Mutating a minibinder against the enamine deaminase RidA

The binder covers a mostly helical surface on RidA, an enamine deaminase from Gammaproteobacteria. One helix presents small side chains between charged and polar ones, a loop follows it, and a methionine, an isoleucine and a phenylalanine offer nonpolar surface alongside. The 87-residue minibinder lays three β-strands across this site.

Target sequence: MGTGCAVSADSRKPIEFFASGLDKPYSDAVRVGDVLYLSGQVGIRPDGSIPAGIKAQTRLAMENLSSAVAQQGGSMDDVFKCTVMLADMATWSDFNDIYVTFFTPGQRPARSSFATNGMAFGLLVEVVCLAHVPQ

Starting binder: MEVEEMLKALLQVRSIKDGNRYEVTFEDSDGKEKTVSFTDEEFIREDGEVSDIRVKVYDNKRKNRYIVMVFVSKGDKFRYFEFIIKR

Predicted complex (target, then binder):
């Protein structure tokens, strides 16, 4: 009778790293058990263009987040924690008007938000989220 | 109408009836054609005409489901809808 895989001294499941290219100094997503750690999402289109204004950039950042979660088999209902970085806290209300539309009312993630000391390339927002996506 | 394709499978919007009813047709990863239909009742009713609609579909064979993501603009208003559909 054959045996299964040998168990090492560290029996935890391996961490899975998901990257779409070799040039990035980071992974697109990392899975630890049932938790998916997503790299920050920004308001950049696939062609590299950046729309003007906080509402358009938030819309795109949240669209990119939804795609990143879906690529890993999850949905936006699986997102339980987000960290929001804004170039300017004055845009917080306009950001929220778009952000909330991506979640089921009553099931919005835990959240921290704060301003940065600016962001590169005219970026106004970055959203970093965790999702619970059982295998 | 502008349609953005985001998945490996070819996704097409075949028709949008009168701006109040939408049909999304896509080809899944096995080559099967699927259609999702939705109306204003599934969106927050808003004055104005739909100015943009984009659809992304992810075919998850392991979980036996499609995740259909719909992004709709009416003037300055934006709405996101997500449908989880059995394969």
């Amino acid at each position: 009778m054959g045996t299964g895989c040998a168990v090492s001294a560290d029996s935890r499941k391996p961490i899975e790293f998901f990257a779409s290219g070799l040039d990035k100094p980071y992974s697109d997503a990392v899975r630890v058990g049932d938790v998916l750690y997503l790299s920050g999402q920004v308001g950049i289109r696939p062609d590299g263009s950046i729309p003007a204004g906080i509402k358009a950039q938030t819309r795109l950042a949240m669209e990119n987040l939804s795609s990143a979660v879906a690529q890993q088999g999850g949905s936006m209902d699986d997102v339980f924690k987000c960290t929001v970085m804004l170039a300017d806290m004055a845009t917080w209300s306009d950001f929220n008007d778009i952000y909330v539309t991506f979640f089921t009312p009553g099931q919005r993630p835990a959240r921290s938000s704060f301003a940065t000391n600016g962001m590169a390339f005219g970026l106004l927002v970055e959203v970093v989220c965790l999702a619970h996506v059982p295998q | 109408m502008e349609v953005e394709e985001m998945l490996k499978a070819l996704l097409q919007v075949r028709s949008i009836k009168d701006g109040n009813r939408y049909e999304v047709t896509f080809e899944d990863s096995d080559g099967k054609e699927k259609t999702v239909s939705f109306t204003d009742e599934e969106f927050i009713r808003e004055d104005g005409e739909v100015s943009d609609i984009r659809v992304k579909v992810y075919d998850n064979k392991r979980k036996n489901r499609y995740i259909v993501m719909v992004f709709v603009s009416k003037g300055d208003k934006f709405r996101y809808f997500e449908f989880i559909i059995k394969r």

All structures and outcomes here come from computation, and none has been measured experimentally. Each design is made from the best sequence so far, called the parent sequence, and is compared with it.

1. For E82→T, the predicted call is much weaker binding. Binder E82, on strand 6, lies against target S75 and M76 and hydrogen-bonds to the M76 backbone. With threonine, the binder has no reliable placement on the target. The short, branched side chain probably cannot reach that backbone.

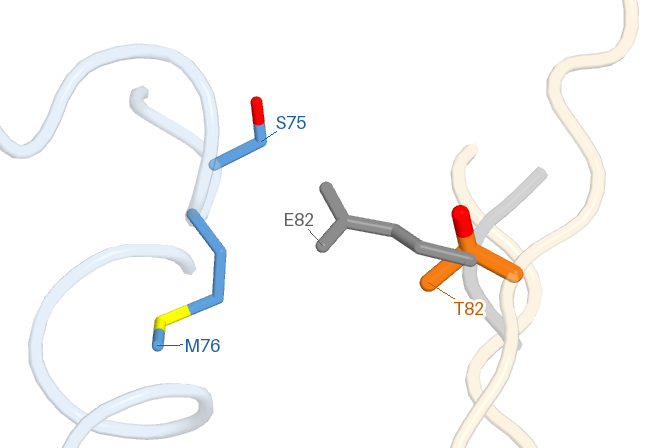
E82→T beside target S75 and M76, with the old side chain in gray, the new one in orange and target residues in blue. Here and below, any dashes link polar atoms that lie close in one sampled model; the text follows the consensus of the predictions, so the two can differ.

2. With R54→N/M69→S/Y80→V, the modelled complex seems far more loosely bound. In the parent sequence, R54 on strand 4 forms a salt bridge with target E63, M69 on strand 5 covers target S66 and A70, and Y80 on strand 6 meets target S66, M76 and F102. All three side chains shrink and the docking becomes uncertain, so no single mutation can be blamed.

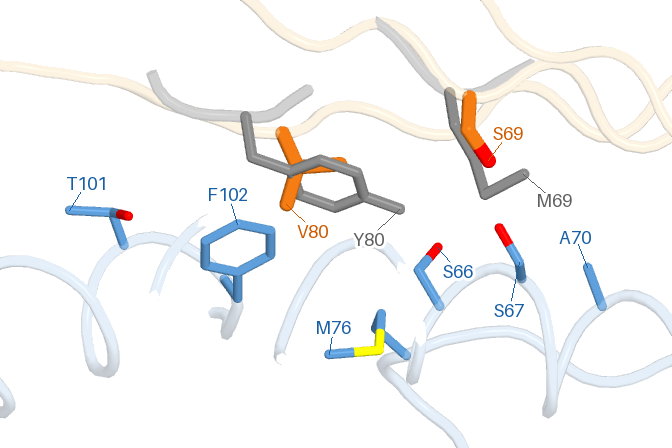
Y80→V and M69→S near target S66, A70, M76 and F102.

3. Under S73→A/F78→D/E82→W, predicted affinity drops sharply. Binder S73 only grazes target R59, but F78 on strand 6 rests against target R59, I98 and F102. Aspartate would put a charge on that largely nonpolar patch, while tryptophan removes the carboxylate at position 82. Either could explain why no convincing complex emerges.

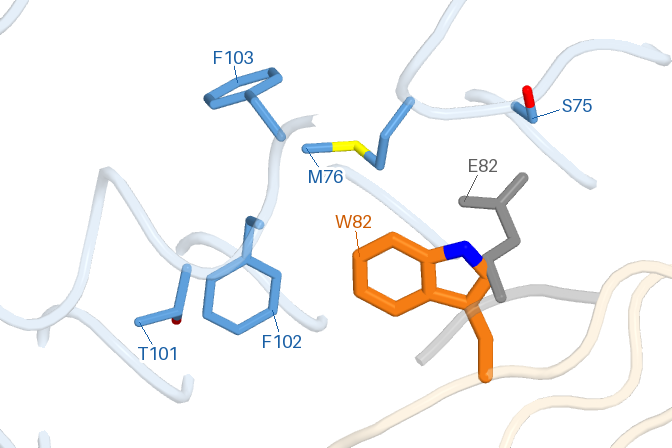
E82→W with target S75, M76 and F102.

4. The computed verdict on Y80→S is a setback. Serine keeps a hydroxyl but gives up the ring that spans target S66, M76 and F102, and the binder's position becomes unclear. This suggests that the ring is the useful part of the tyrosine.

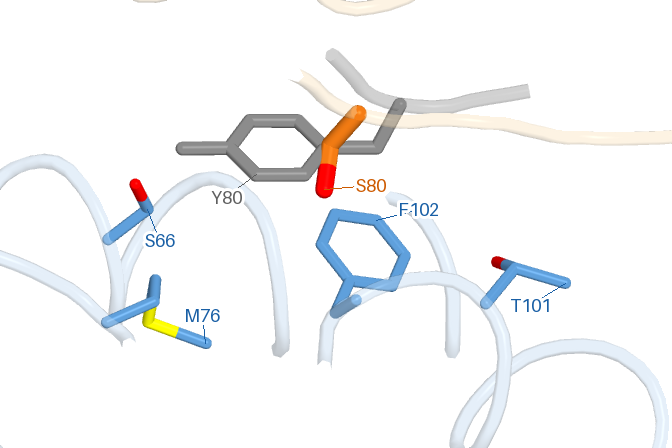
Y80→S facing target S66, M76 and F102.

5. If you make Y58→W/F71→D/Y80→L, predicted binding falls a long way. Binder Y58 on strand 4 lies along target S67, A70 and Q71, and F71 on strand 5 touches target E63 and F102. An aspartate there might repel E63, and leucine at 80 removes another ring from F102. With three mutations and no dependable structure, these remain guesses.

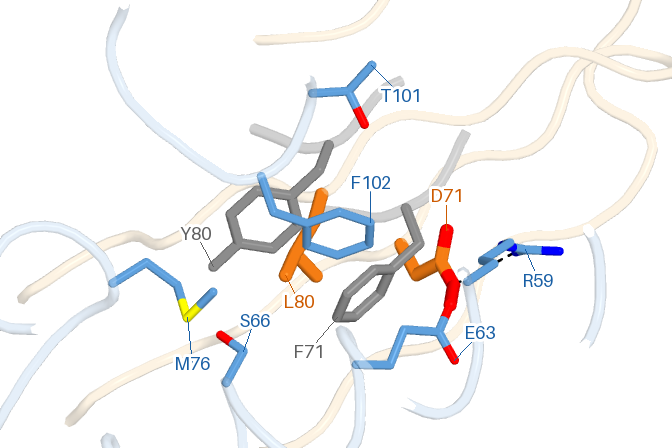
Y80→L and F71→D among target E63, S66, M76 and F102.

6. The M69→R/F78→L/E82→L variant is expected to bind far less tightly than the parent sequence. It brings a large charged group to target S66 and A70, trims the side chain against target I98 and F102, and removes the hydrogen-bond partner of the target M76 backbone. Each could be costly, but the variant cannot be placed well enough to tell.

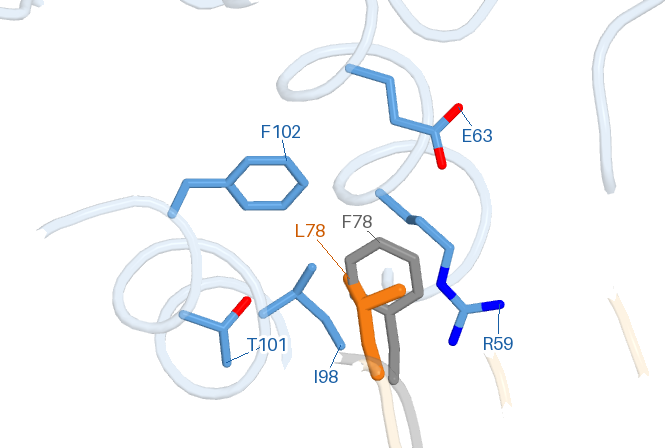
F78→L, with the variant laid onto the parent's pose, near target R59, I98 and F102.

7. For E4→S, the predicted call is much stronger binding. Binder E4, in the N-terminal loop, makes no lasting contact with the target. S4 sits against target Q71 and hydrogen-bonds to the backbone of target A70 and Q71, and its own main chain bonds to that of Q71 too. Carbonyls at the end of a helix often lack partners, so a small donor plausibly suits this spot better than a long acid. This design becomes the parent sequence.

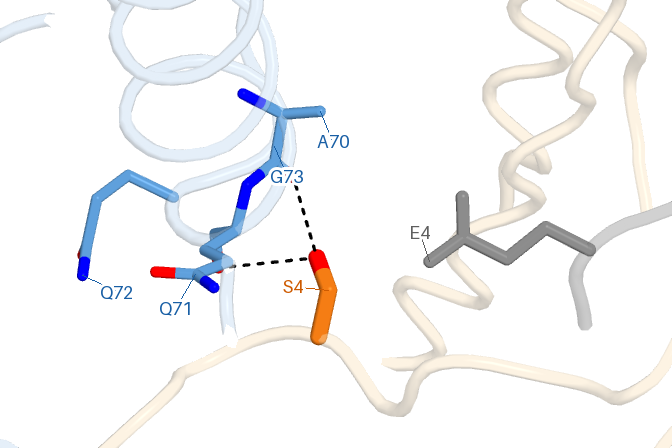
E4→S, with the old binder laid onto the new pose, beside target A70 and Q71.

8. With E2→P, the modelled complex seems more loosely bound. Glutamate and proline at this N-terminal loop position both lean on target Q71, so the contacts do not explain the loss. The parent sequence keeps E2.

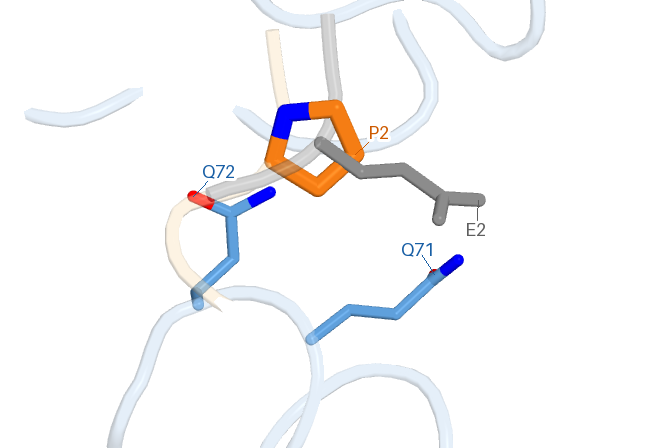
E2→P next to target Q71 and Q72.

9. Under S4→D/R62→Y/I84→L, computed affinity goes down steeply. Binder R62, in a loop, and I84, on strand 6, only brush target Q135 and S75, respectively. The variant has no well-defined binding mode. Aspartate at 4 is a natural suspect, since it cannot donate hydrogen bonds as the serine hydroxyl does, but it is not tested alone.

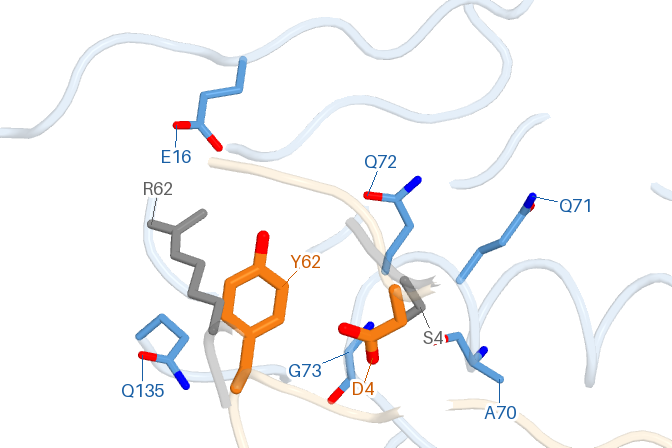
S4→D and R62→Y with target A70, Q71 and Q135.

10. In sum, R54→Y/K56→I/M69→Q is a large predicted setback. Y54 holds target E63 by a hydrogen bond in place of the salt bridge. On the same strand, K56 hydrogen-bonds to target S67, which I56 hardly reaches. Q69 still contacts target S66 and bonds to its backbone, but lets go of A70. Binder R62 also comes close to the like-charged target R31. The new hydrogen bonds apparently do not repay these costs.

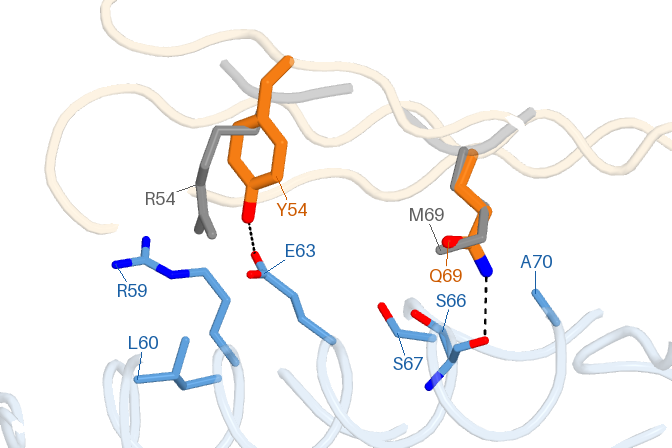
M69→Q and R54→Y along target E63, S66, S67 and A70.

11. If you make M69→N, predicted binding goes down heavily. Methionine lies across target S66 and A70, whereas asparagine only skims them. Such small residues leave a low spot on the helix, which probably takes a long, nonpolar side chain to fill.

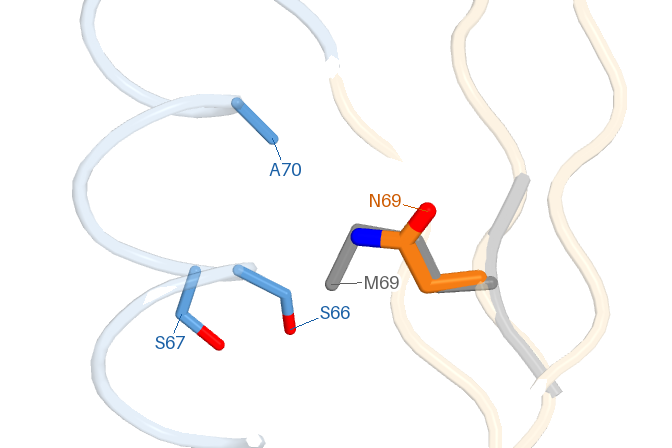
M69→N opposite target S66, S67 and A70.

12. The Y80→R variant is expected to bind much more weakly than the parent sequence. The ring against target S66, M76 and F102 is gone, and no trustworthy arrangement of the two proteins remains. Arginine is long enough, so its charge and shape are the likelier problems beside methionine and phenylalanine.

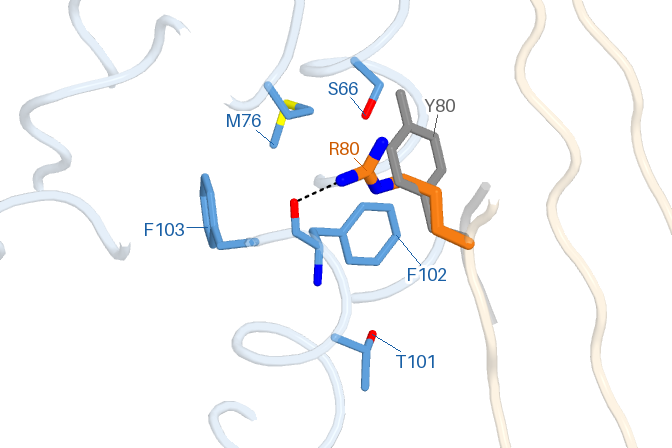
Y80→R near target S66, M76 and F102.

13. For Y58→F/N60→K/E82→R, the predicted call is greatly reduced binding. In the parent sequence, Y58 rests on target A70 and Q71, N60 on the same strand grazes target Q72 and G73, and E82 hydrogen-bonds to target S75 and the M76 backbone. Arginine cannot stand in as an acceptor, which may be why the docking becomes doubtful, though the other mutations could contribute.

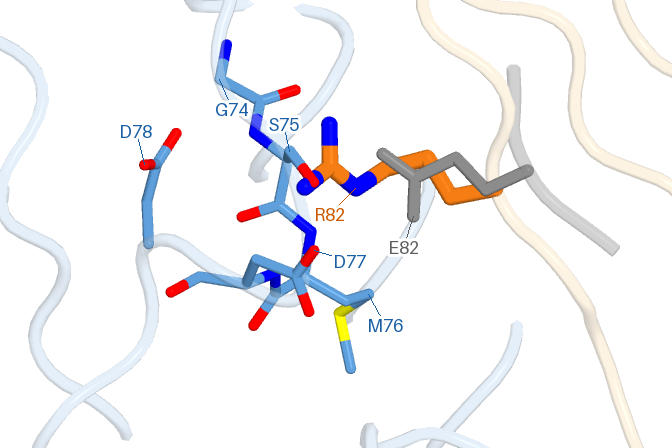
E82→R, with the variant laid onto the parent's pose, beside target S75, M76 and D77.

14. With F78→L, the modelled complex seems much looser. Binder F78 sits against target R59 and F102, and this mutation alone leaves the binder without a clear docking position. Leucine is also hydrophobic, so the site appears to need the reach or flat face of an aromatic ring.

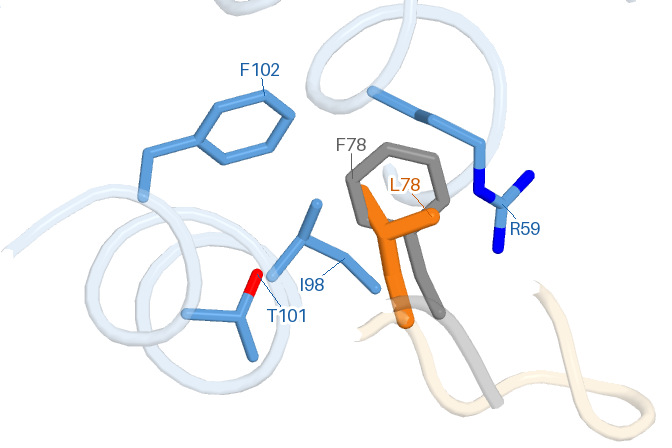
F78→L with target R59, I98 and F102.

15. Under E82→W, predicted affinity falls substantially. Tryptophan spreads over target S75, M76 and D77, and binder R62 gains contact with target Q135, but the hydrogen bonds to S75 and the M76 backbone disappear. Extra packing seems a poor substitute for the glutamate's polar contacts.

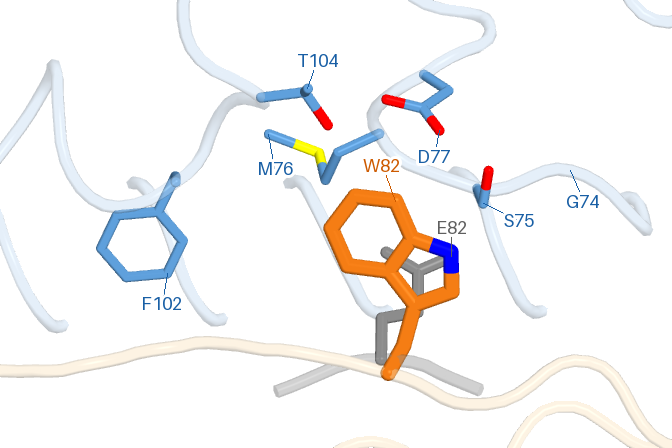
E82→W alongside target S75, M76 and D77.

16. The computed verdict on D52→E/F78→Y/Y80→F is an improvement. Binder position 52, on strand 4, has no steady target contact before or after. Y78 keeps target R59 and F102 and also reaches I98, as F78 does in the starting binder. F80 keeps target S66, M76 and F102 without the hydroxyl, and binder I84 settles against target S75. The rings may fit a little better this way, but the gain cannot be assigned to any one mutation. All three join S4 in the parent sequence.

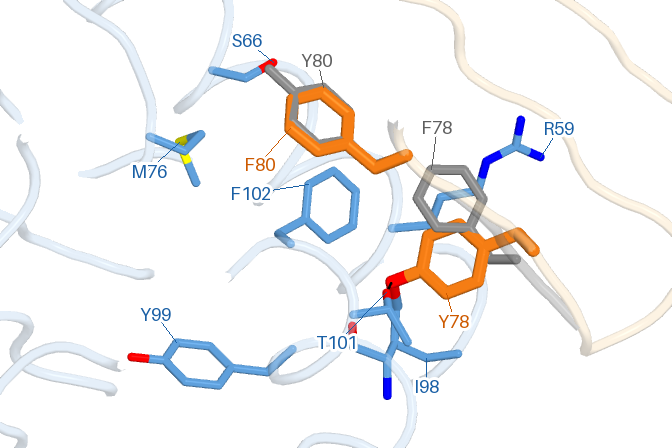
F78→Y and Y80→F facing target R59, S66, M76, I98 and F102.

17. If you make E2→P in this parent sequence, predicted binding goes down. Here E2 has no stable target contact, and proline only brushes target Q71 and Q72. Elsewhere, binder V3 leaves target F18, binder S4 loses a hydrogen bond to the target Q71 backbone, and binder N60 leaves target G73. Proline may restrict how the N-terminal loop lies, which would also fit design 8. The mutation is not kept.

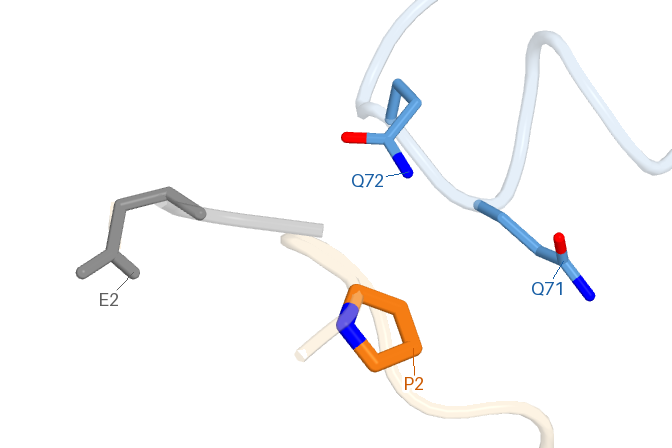
E2→P, with the old binder laid onto the new pose, near target Q71 and Q72.

The best overall is design 16, which carries E4→S/D52→E/F78→Y/Y80→F and is predicted to bind far better than the starting binder, with a confidently modelled interface.

Final binder: MEVSEMLKALLQVRSIKDGNRYEVTFEDSDGKEKTVSFTDEEFIREDGEVSEIRVKVYDNKRKNRYIVMVFVSKGDKYRFFEFIIKR

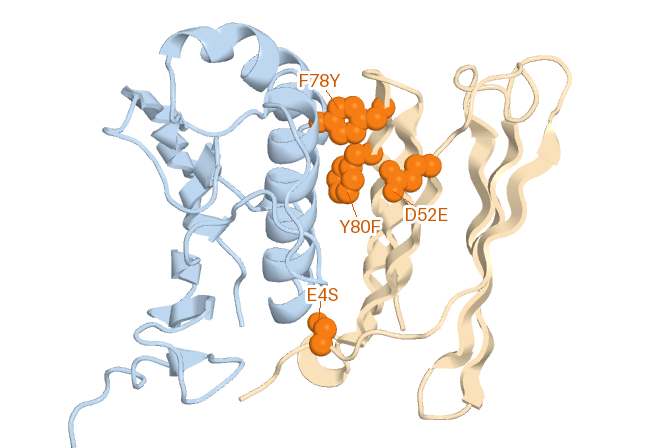
The final complex, with the target in pale blue, the binder in pale orange and the side chains that differ from the start as orange spheres.

The predictions favor a binder that covers the nonpolar patch around target F102 with aromatic rings. Binder positions 71, 78 and 80 supply them, with phenylalanine or tyrosine accommodated at 78 and 80. Next to these, the long nonpolar side chain of binder M69 suits target S66 and A70.

Around that core, they favor polar side chains that reach the target's backbone: glutamate at binder position 82 for target M76, and serine at 4 for target A70 and Q71. The best design also keeps binder R54, K56 and Y58 along the target helix, though these, like F71, are only mutated in combination, so their individual worth is uncertain.

In the binder, the predictions argue against leucine at 78, a small or charged residue at 80, a short polar residue at 69, proline at 2, and trading the carboxylate at 82 for a shorter or bulkier group.